# A nanobody against a YHS domain-containing protein

A glutamate projects from a helix of the YHS domain-containing protein from Pseudomonadota, and the starting nanobody's CDR2 loop meets it with backbone and side-chain hydrogen bonds. Every structure and change in binding described here comes from computation, not measurement.

Target sequence: MSADRNIEATFCFADIAGYTALTDTHGELAAADLVDEFVELIGKSVGSRGHLQSLTGDCAFLIFSDPLVAIDALSALYRLVADRQNFPVIRAGLHHGSSLYRGNSHFGSAVNIAARIAAQAIGGQILCSKQIADMIVQAGLADIAVKHQGAVLLKNLPQPIDLYELVLSGSSRQYAIDPVCKMQVDTQRAAGDLHFNDRTYWFCSLACVERFAKQPSSYIQV

Starting nanobody: QVQLQESGGGLVQPGGSLRLSCAASGFTFSDNRMSWVRQAPGEGREWVSSISYFGGKTYYADSVKGRFTIARDNVKNTLYLLMDSLKSDDTAVYYCARRFFFFGIDSWGQGTQVTVSS

This is the structural model for those sequences.
Amino acid sequence: MSADRNIEATFCFADIAGYTALTDTHGELAAADLVDEFVELIGKSVGSRGHLQSLTGDCAFLIFSDPLVAIDALSALYRLVADRQNFPVIRAGLHHGSSLYRGNSHFGSAVNIAARIAAQAIGGQILCSKQIADMIVQAGLADIAVKHQGAVLLKNLPQPIDLYELVLSGSSRQYAIDPVCKMQVDTQRAAGDLHFNDRTYWFCSLACVERFAKQPSSYIQV
Amino acid sequence: QVQLQESGGGLVQPGGSLRLSCAASGFTFSDNRMSWVRQAPGEGREWVSSISYFGGKTYYADSVKGRFTIARDNVKNTLYLLMDSLKSDDTAVYYCARRFFFFGIDSWGQGTQVTVSS
């Protein structure tokens, strides 16, 4: 007996920036512990406003009734992350649209678009499609700026999609970011630091120092 | 300044129970993963238990699993260790610790003595 239905929702994919490098550098147990903490942060920030539909590795699939609810929950999540030493920055992508709901799974282009938007984000970034950006601008949210990022041709889509960054104002930045594993690091308690190209980088571990020193350009965003 | 103050230790008979507490100040408690570590006389420090930011996950050394329970109260900034079915091998000074994954332990309390003796 199938209970198939079309659901209009805001789909969100959020993940830990640098998860592969974190796993390779710090091991699978440390990475699993960070995913455990990520799920706790999601639960605290999302609450009853939406739900965690699935978790694949470090990638959380979140579903919300509408974009304003979604950005409210994401703002709370990003604040919890930003205030934490020894937790990596995260990234997220949002898209609003219709999906087919069958067997506790969501199917359709809207879900795939949300995932591909998230894949375009760098650490710390929230990206979204135009419909979501327009709704946020129209709502007049003082704490959120919307920046047009340009049109991007996503895999297996016939036309480019305009992407927008949602910039959360008022967030505190109290930590440096390890360029290798994306951990937030208290500079006074860092395992090491390196000066490169007139910038200082701080590291959560000597393993990250070593990886950076071998090939610094691999970890610097241009 | 980070401060961790343990209490609740004492002398107890084998099979007895104790509840340790650790009052935390000088940092945002709920932003930090917390652990209990113990040190028996003449031995190195042994990890006992850890707890996630909001208590959703708890972790135990095999030597204490099923007997000890870690908990936290983020409103009172307090870490707890409920110890049941105590054995003489549990005799140690117990420390509350703020753990960093890759930096090791960075902050310790003064410890509280637990002695399990008939």
């Amino acid at each position: 007996m199938s209970a198939d239905r079309n659901i209009e929702a805001t789909f969100c994919f959020a993940d830990i920036a640098g998860y592969t490098a974190l796993t390779d550098t710090h091991g699978e147990l440390a990475a699993a512990d960070l995913v455990d903490e990520f799920v706790e942060l999601i639960g605290k920030s999302v609450g009853s406003r939406g739900h965690l539909q699935s978790l694949t590795g470090d990638c959380a699939f979140l579903i919300f009734s509408d974009p304003l609810v979604a950005i409210d929950a994401l703002s709370a999540l990003y604040r919890l992350v930003a205030d934490r030493q020894n937790f990596p920055v995260i990234r997220a992508g949002l898209h609003h649209g219709s999906s087919l709901y069958r067997g506790n799974s969501h199917f359709g282009s809207a879900v795939n678009i949300a995932a591909r938007i998230a894949a375009q984000a760098i650490g710390g970034q929230i990206l979204c499609s135009k419909q979501i950006a327009d709704m946020i601008v129209q709502a007049g949210l003082a704490d959120i700026a919307v920046k047009h990022q340009g049109a991007v041709l996503l895999k297996n889509l016939p036309q480019p999609i305009d992407l927008y960054e949602l910039v959360l104002s008022g967030s505190s930045r109290q930590y440096a970011i390890d360029p290798v594993c994306k951990m937030q690091v208290d500079t006074q308690r860092a395992a090491g630091d390196l000066h490169f190209n007139d910038r200082t980088y701080w590291f959560c571990s000597l393993a990250c120092v070593e990886r950076f020193a071998k090939q610094p350009s691999s970890y610097i965003q241009v | 300044q980070v401060q961790l103050q343990e209490s609740g230790g004492g002398l107890v008979q084998p099979g007895g129970s104790l509840r340790l507490s650790c009052a935390a100040s000088g940092f945002t408690f709920s932003d930090n993963r917390m652990s209990w570590v113990r040190q028996a006389p003449g031995e190195g420090r042994e990890w006992v238990s850890s707890i996630s930011y909001f208590g959703g996950k708890t972790y135990y050394a095999d030597s204490v699993k099923g007997r000890f329970t870690i908990a936290r109260d983020n409103v009172k900034n307090t870490l707890y260790l409920l110890m049941d079915s105590l054995k003489s091998d549990d005799t140690a000074v117990y420390y509350c610790a703020r753990r960093f994954f890759f930096f090791g332990i960075d902050s310790w309390g003064q410890g509280t003595q637990v002695t399990v003796s008939s």

That glutamate is target Glu40. Residues introduced as “target” belong to that chain, and all others are the nanobody's, numbered sequentially rather than by an antibody scheme. Each mutant is built on and compared with the current lead, initially the starting nanobody.

## CDR3 and its neighboring loops

What does p.Asp31Glu/p.Arg99Gly/p.Phe101Val do?

Result: It is predicted to weaken binding. In the current lead, Asp31 of CDR1 forms a salt bridge with target Arg84, Phe101 of CDR3 rests against target Asp33 and Leu34, and Arg99 has no consistent partner. Valine may cover too little of the helix, but the mutant cannot be placed reliably.

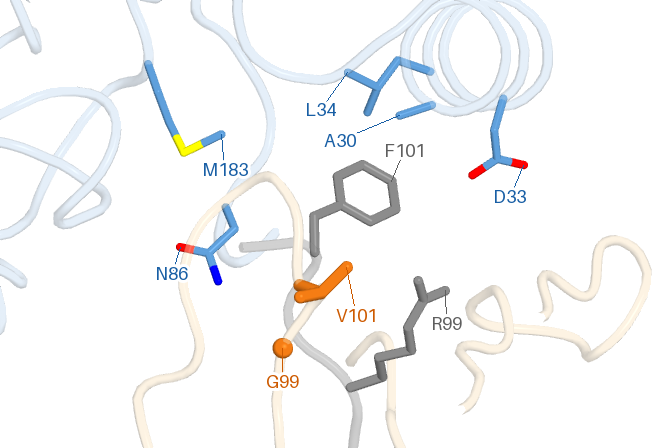
The swaps p.Phe101Val/p.Arg99Gly with target Asp33, Leu34 and Asn86, showing old side chains in gray, new ones in orange and target residues in blue. Each close-up shows one of several predicted models, with close polar atoms joined by dashes; the discussion ignores those that don't recur across predictions.

How does p.Tyr53His/p.Phe101Ala/p.Phe102Tyr fare?

Result: It is expected to hurt. Tyr53 of CDR2 lies against target Glu37, Leu41 and Arg84, and Phe102 against target His26, Ala30 and Met183. Smaller or more polar side chains could erode this packing, though the new geometry is uncertain.

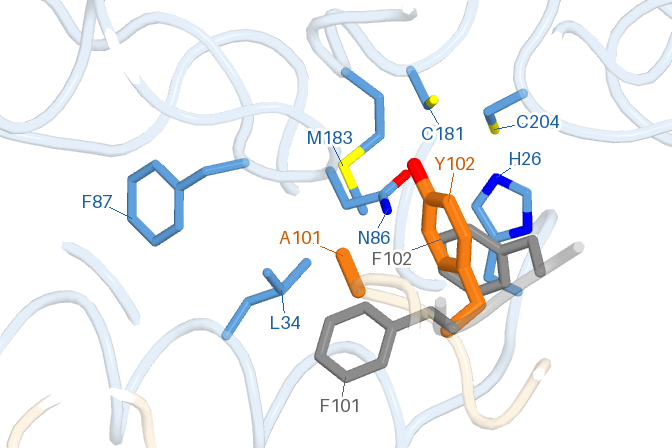
The swaps p.Phe102Tyr/p.Phe101Ala, overlaid on the earlier pose, with target His26, Leu34 and Met183.

What follows from p.Arg98Tyr/p.Asp106Gly, at the base of CDR3?

Result: The pair is predicted to destabilize the complex. It removes Arg98's positive charge near target Arg189, but also Asp106's salt bridge to that arginine. The loss may outweigh the relief, although no dependable structure confirms this.

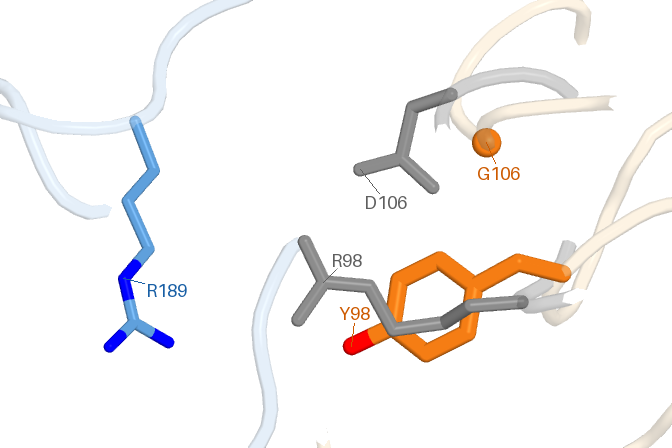
The swaps p.Arg98Tyr/p.Asp106Gly with target Arg189.

## CDR2 and the Glu40 helix

What happens with p.Asn32Tyr/p.Tyr53Phe?

Result: This mutant is predicted to strengthen binding and becomes the current lead. Phe53 keeps the backbone hydrogen bond to target Glu37 and the earlier packing, and also reaches target Phe87. A ring without a hydroxyl may suit the nonpolar surface around target Leu41. In CDR1, Tyr32 grazes target Gln85, whereas Asn32 has no regular partner. Either swap could contribute.

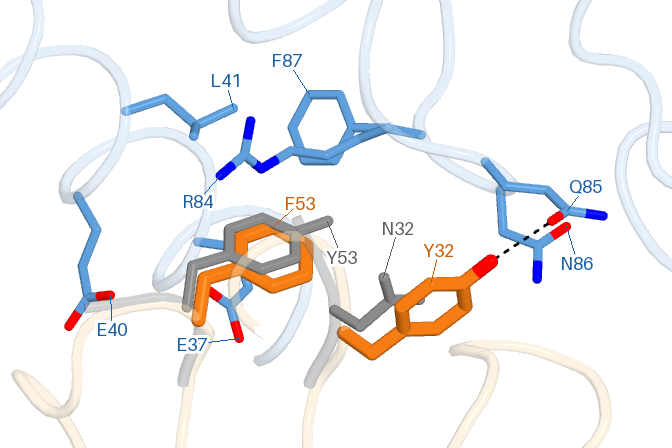
The swaps p.Tyr53Phe/p.Asn32Tyr with target Glu37, Leu41, Gln85 and Phe87.

What is the effect of p.Gly56Tyr/p.Phe102Arg?

Result: It is predicted to weaken binding greatly, and no clear placement emerges. Gly56's backbone bonds to target Glu40, in a turn that may not accommodate tyrosine. Arginine also puts a charge where Phe102 meets a largely nonpolar patch including target Leu22, Ala30 and Met183.

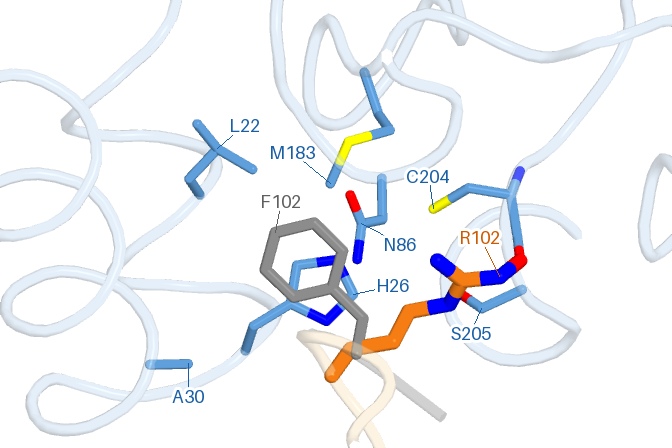
The swap p.Phe102Arg with target Leu22, His26, Ala30 and Met183.

How does p.Phe54Tyr/p.Gly55Leu/p.Ile105Phe compare?

Result: It is predicted to stabilize the complex greatly, and all three swaps pass into the current lead. Where Gly55 only brushes target Glu40, Leu55 leans against it and adds a backbone hydrogen bond. Tyr54 keeps target Glu40 and Lys44 while exchanging target Leu41 for Gly43. Position 105 makes no lasting contact before or after.

The nanobody also shifts. Ser30's hydrogen bonding and Asp31's salt bridge move from target Arg84 to target Lys44, and Phe53's backbone now bonds to target Glu40. A closer fit around this helix plausibly explains the gain, but no single swap can be credited.

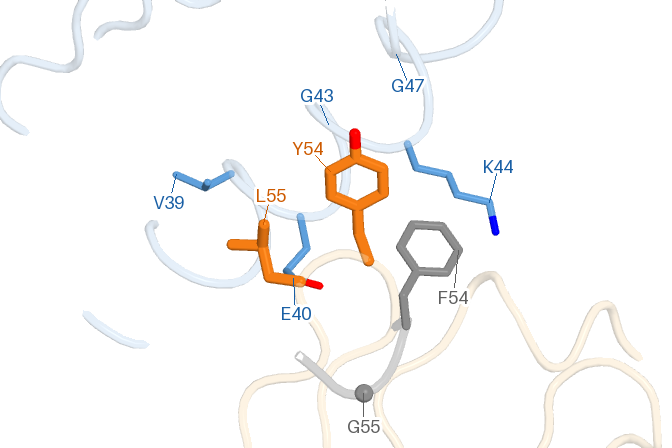
The swaps p.Phe54Tyr/p.Gly55Leu, with the old binder overlaid on the new pose, beside target Glu40, Gly43 and Lys44.

What does p.Phe53His/p.Leu55Asn do?

Result: It is expected to hurt badly. Both original side chains press against target Glu40, and Phe53 also meets target Leu41. Polar replacements may pack less well and leave the backbone hydrogen bonds more exposed to water, but the mutant's position is unresolved.

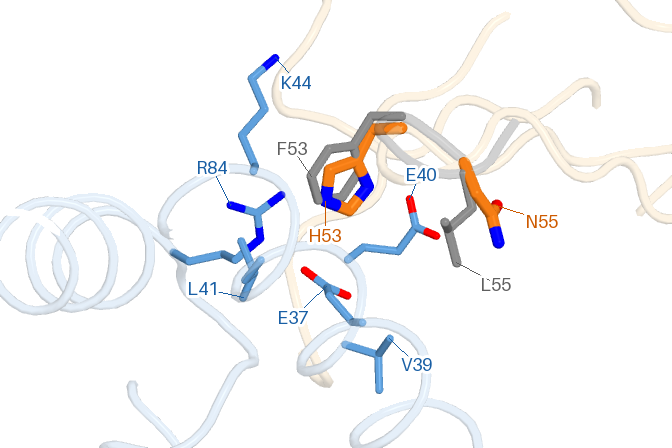
The swaps p.Phe53His/p.Leu55Asn, overlaid on the earlier pose, with target Glu40 and Leu41.

## CDR3 and the patch around target Met183

What comes of p.Ser52Asp/p.Phe100Tyr/p.Phe102Tyr?

Result: These swaps are predicted to weaken binding. Ser52's hydrogen bond to target Glu40 gives way to a probably repulsive pairing of negative charges. Tyr102 gains a backbone bond to target Asp33 but loses target His26, Leu34 and Met183. Position 100 loses its faint contact with target Asp33.

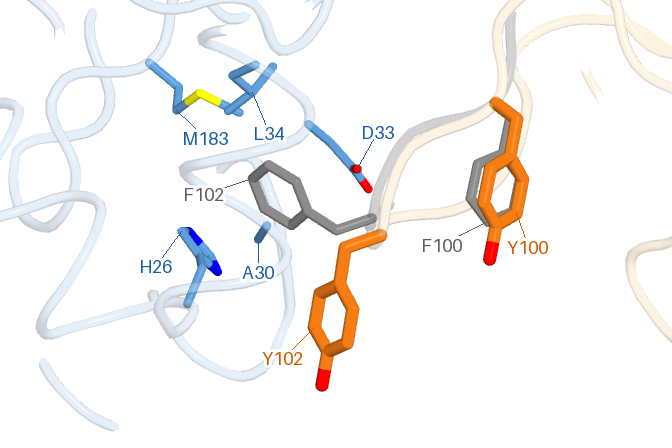
The swaps p.Phe102Tyr/p.Phe100Tyr with target Ala30, Asp33 and Met183.

How does p.Ser52His/p.Phe102Leu/p.Phe103Asn fare?

Result: It is predicted to destabilize the complex severely. His52 touches target Glu40 without serine's hydrogen bond, and Leu102 no longer reaches target Leu34 or Met183. Asn103 moves to target Asp33, leaving phenylalanine's place against target His26, Met183 and Cys204. New salt bridges from Arg33 apparently cannot offset these losses.

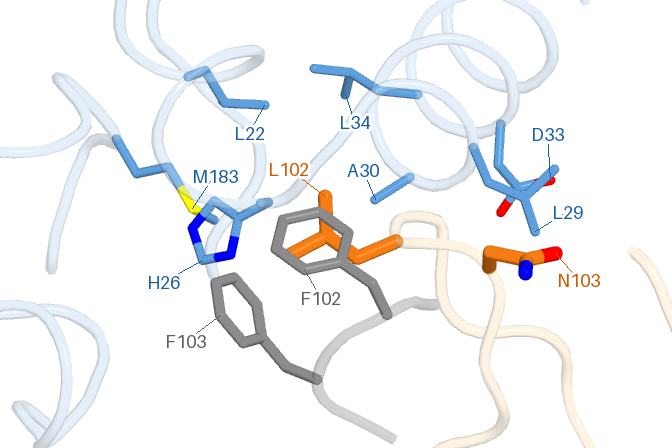
The swaps p.Phe102Leu/p.Phe103Asn with target His26, Asp33, Leu34 and Met183.

What happens with p.Tyr54Ala/p.Phe101Arg/p.Phe102Lys?

Result: The combination is predicted to weaken binding sharply. Alanine removes the ring beside target Gly43 and Lys44, while charged chains replace the rings that meet target Leu34. Lost aromatic packing is a plausible cause, with no trustworthy arrangement to check it against.

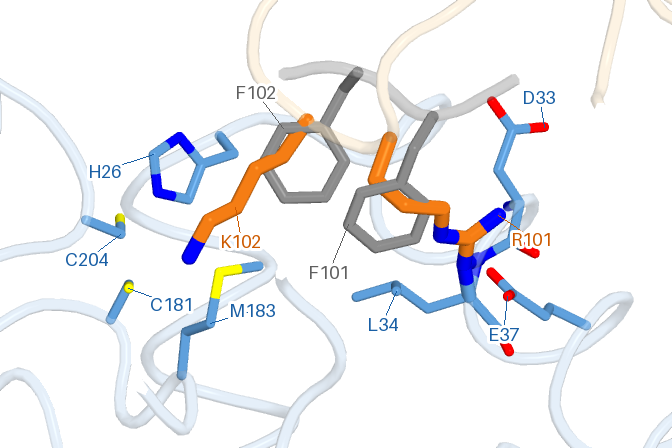
The swaps p.Phe101Arg/p.Phe102Lys with target Asp33, Leu34 and Met183.

## The rings of CDR2 and CDR3

What if neighboring rings trade places, in p.Phe53Tyr/p.Tyr54Phe?

Result: The exchange is expected to hurt greatly. Tyr53 gains a hydrogen bond to target Glu37 but leaves target Leu41. Phe54 keeps its backbone bond to target Glu40 without the packing, and Ser30 loses its bonds to target Lys44. The composition is unchanged, so the hydroxyl's location seems to matter.

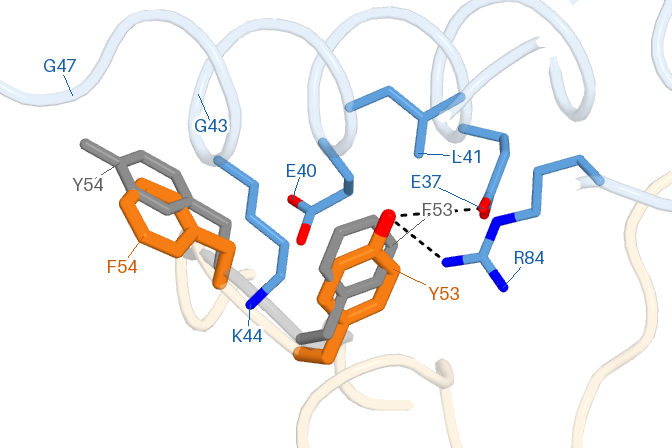
The swaps p.Phe53Tyr/p.Tyr54Phe with target Glu37, Glu40, Leu41 and Lys44.

What follows from p.Ser30Ile/p.Leu55Asn/p.Phe103Leu?

Result: It is predicted to destabilize the complex strongly. Ile30 lacks the hydroxyl that bonds to target Lys44, and Leu103 exchanges target His26 for Asn86. Asn55 disengages from target Glu40, and the backbone bonds from Phe53 and Tyr54 disappear too, suggesting that much of CDR2 loosens.

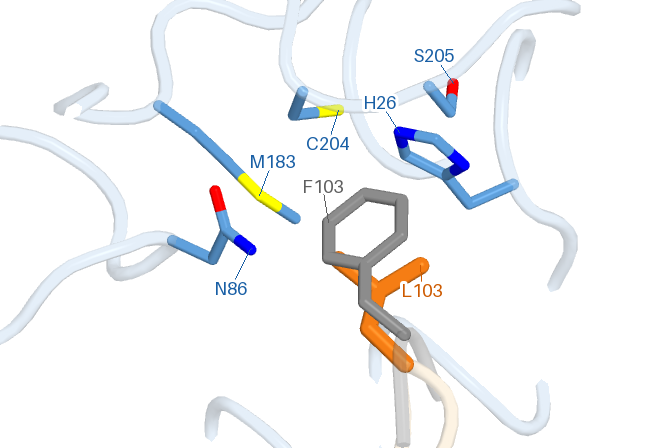
The swap p.Phe103Leu with target His26, Asn86, Met183 and Cys204.

What does p.Phe101Pro/p.Phe102Pro do?

Result: The prolines are predicted to weaken binding. Pro101 keeps target Leu34 and trades target Asn86 for Glu37, while Pro102 retains target Ala30, Leu34 and Met183 but loses target His26. Proline preserves some nonpolar contact, yet its short reach and constrained backbone may fit less well.

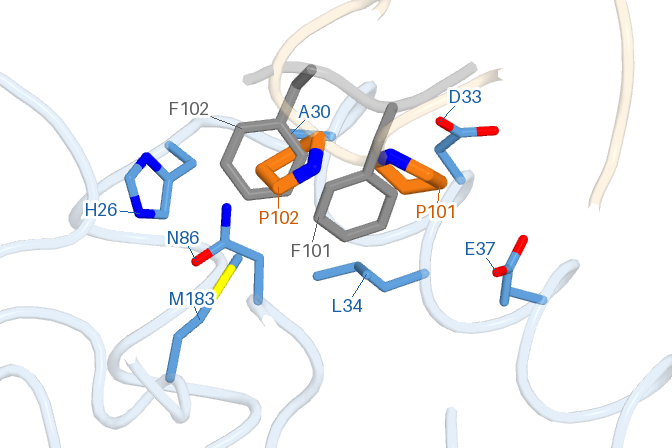
The swaps p.Phe102Pro/p.Phe101Pro with target His26, Ala30, Leu34 and Met183.

How does p.Phe53Trp/p.Tyr54Phe/p.Phe101Ser compare?

Result: It is expected to hurt severely. Trp53 adds contacts with target Glu37, Lys44 and Arg84, but Ser30 and Asp31 lose their bonds to that lysine. Phe54 gives up packing against target Glu40, and Ser101 leaves target Leu34. The larger ring's gains seem too small to cover the losses around it.

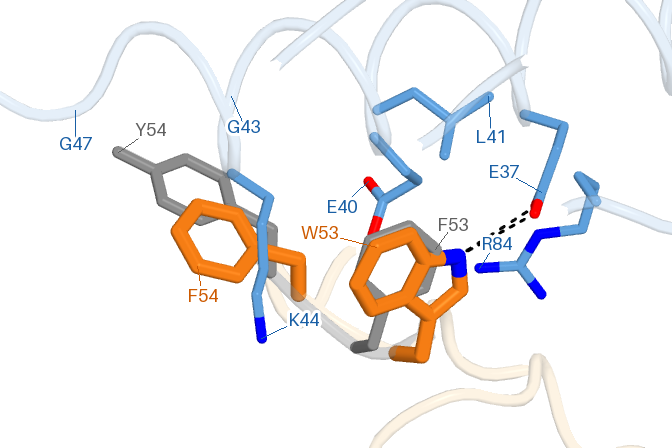
The swaps p.Phe53Trp/p.Tyr54Phe with target Glu37, Glu40, Lys44 and Arg84.

What is the effect of p.Tyr59His/p.Phe103Ala?

Result: It is predicted to weaken binding greatly. Neither new residue holds a target contact, and Arg99's salt bridge moves from target Glu37 to Asp33. Tyr59 only skims target Asp36, so losing Phe103's ring from target His26, Met183 and Cys204 may matter more, though the swaps are not tested separately.

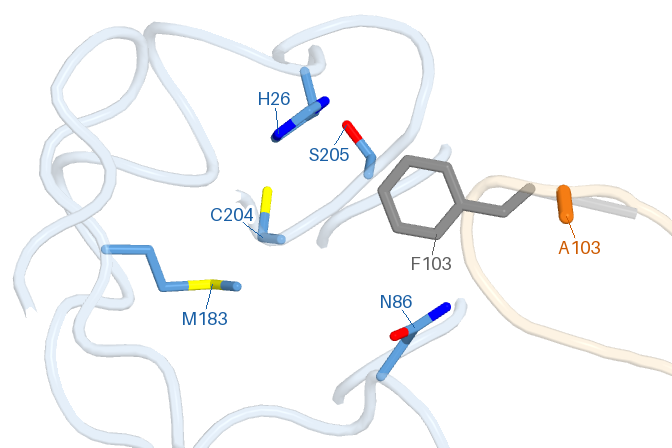
The swap p.Phe103Ala with target His26, Met183 and Cys204.

What comes of p.Phe53Tyr/p.Tyr54Phe/p.Phe105Pro?

Result: This mutant is predicted to destabilize the complex greatly, and its placement is uncertain. It repeats the unfavorable ring exchange beside target Glu40. Phe105 has no regular target partner, so contacts cannot reveal what proline adds.

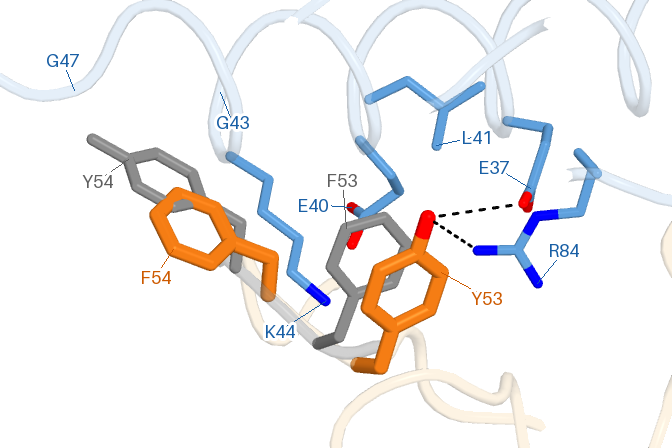
The swaps p.Phe53Tyr/p.Tyr54Phe with target Glu40, Leu41, Gly43 and Lys44.

What happens with p.Tyr54His/p.Phe103Ile/p.Asp106Gln?

Result: It is expected to hurt badly. His54 gains a hydrogen bond to the backbone of target Gly43 but stops packing against target Glu40. Ile103 leaves the patch around target Met183, and Gln106 loses aspartate's contacts with target Gln85 and Arg189. Reduced CDR3 contact may outweigh the new bond.

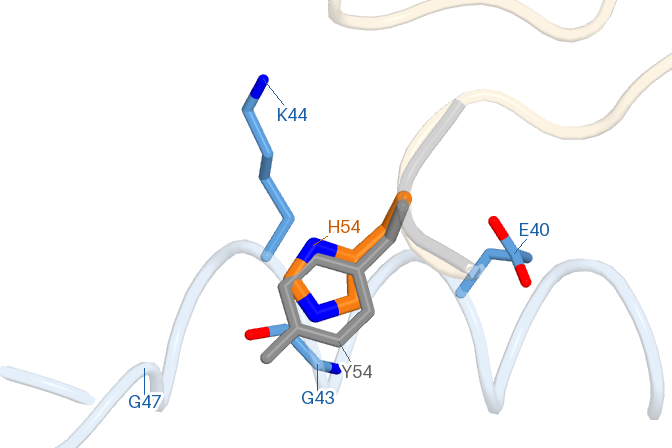
The swap p.Tyr54His with target Glu40, Gly43 and Lys44.

## The whole interface

The best design carries p.Asn32Tyr/p.Tyr53Phe/p.Phe54Tyr/p.Gly55Leu/p.Ile105Phe. It is predicted to bind far more strongly than the starting nanobody, and its interface is modelled with confidence.

Final nanobody: QVQLQESGGGLVQPGGSLRLSCAASGFTFSDYRMSWVRQAPGEGREWVSSISFYLGKTYYADSVKGRFTIARDNVKNTLYLLMDSLKSDDTAVYYCARRFFFFGFDSWGQGTQVTVSS

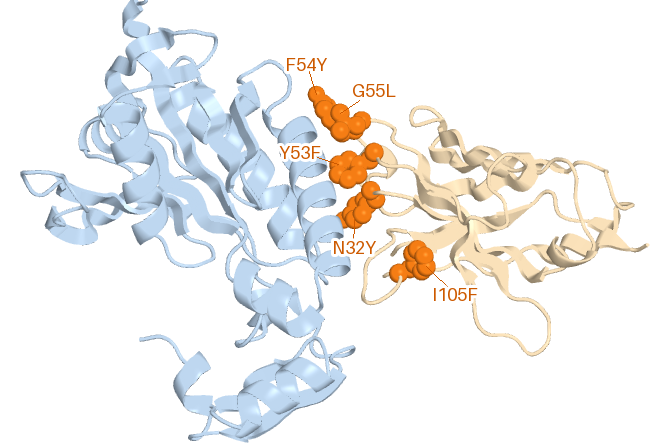
The final complex, with the target in pale blue, the nanobody in pale orange and side chains that differ from the start as orange spheres.

Every mutant combines swaps, so preferences at single positions are inferences. The predictions favor a CDR2 that surrounds target Glu40 with hydrogen bonds from the small, neutral Ser52 and the backbone of residues 53 to 55. The preferred side chains there are a nonpolar phenylalanine at 53, tyrosine at 54 and leucine at 55. In CDR1, Ser30's hydroxyl and Asp31's negative charge suit target Lys44, while Tyr32 lies against target Arg84.

In CDR3, the predictions favor phenylalanines at 101 to 103, covering target His26, Ala30, Leu34, Met183 and Cys204. Arg99 pairs with target Glu37, and Asp106 meets target Gln85 and Arg189. The predictions argue against replacing those rings with smaller, polar or charged residues, placing an acid beside target Glu40, or gaining a hydrogen bond at the cost of established packing.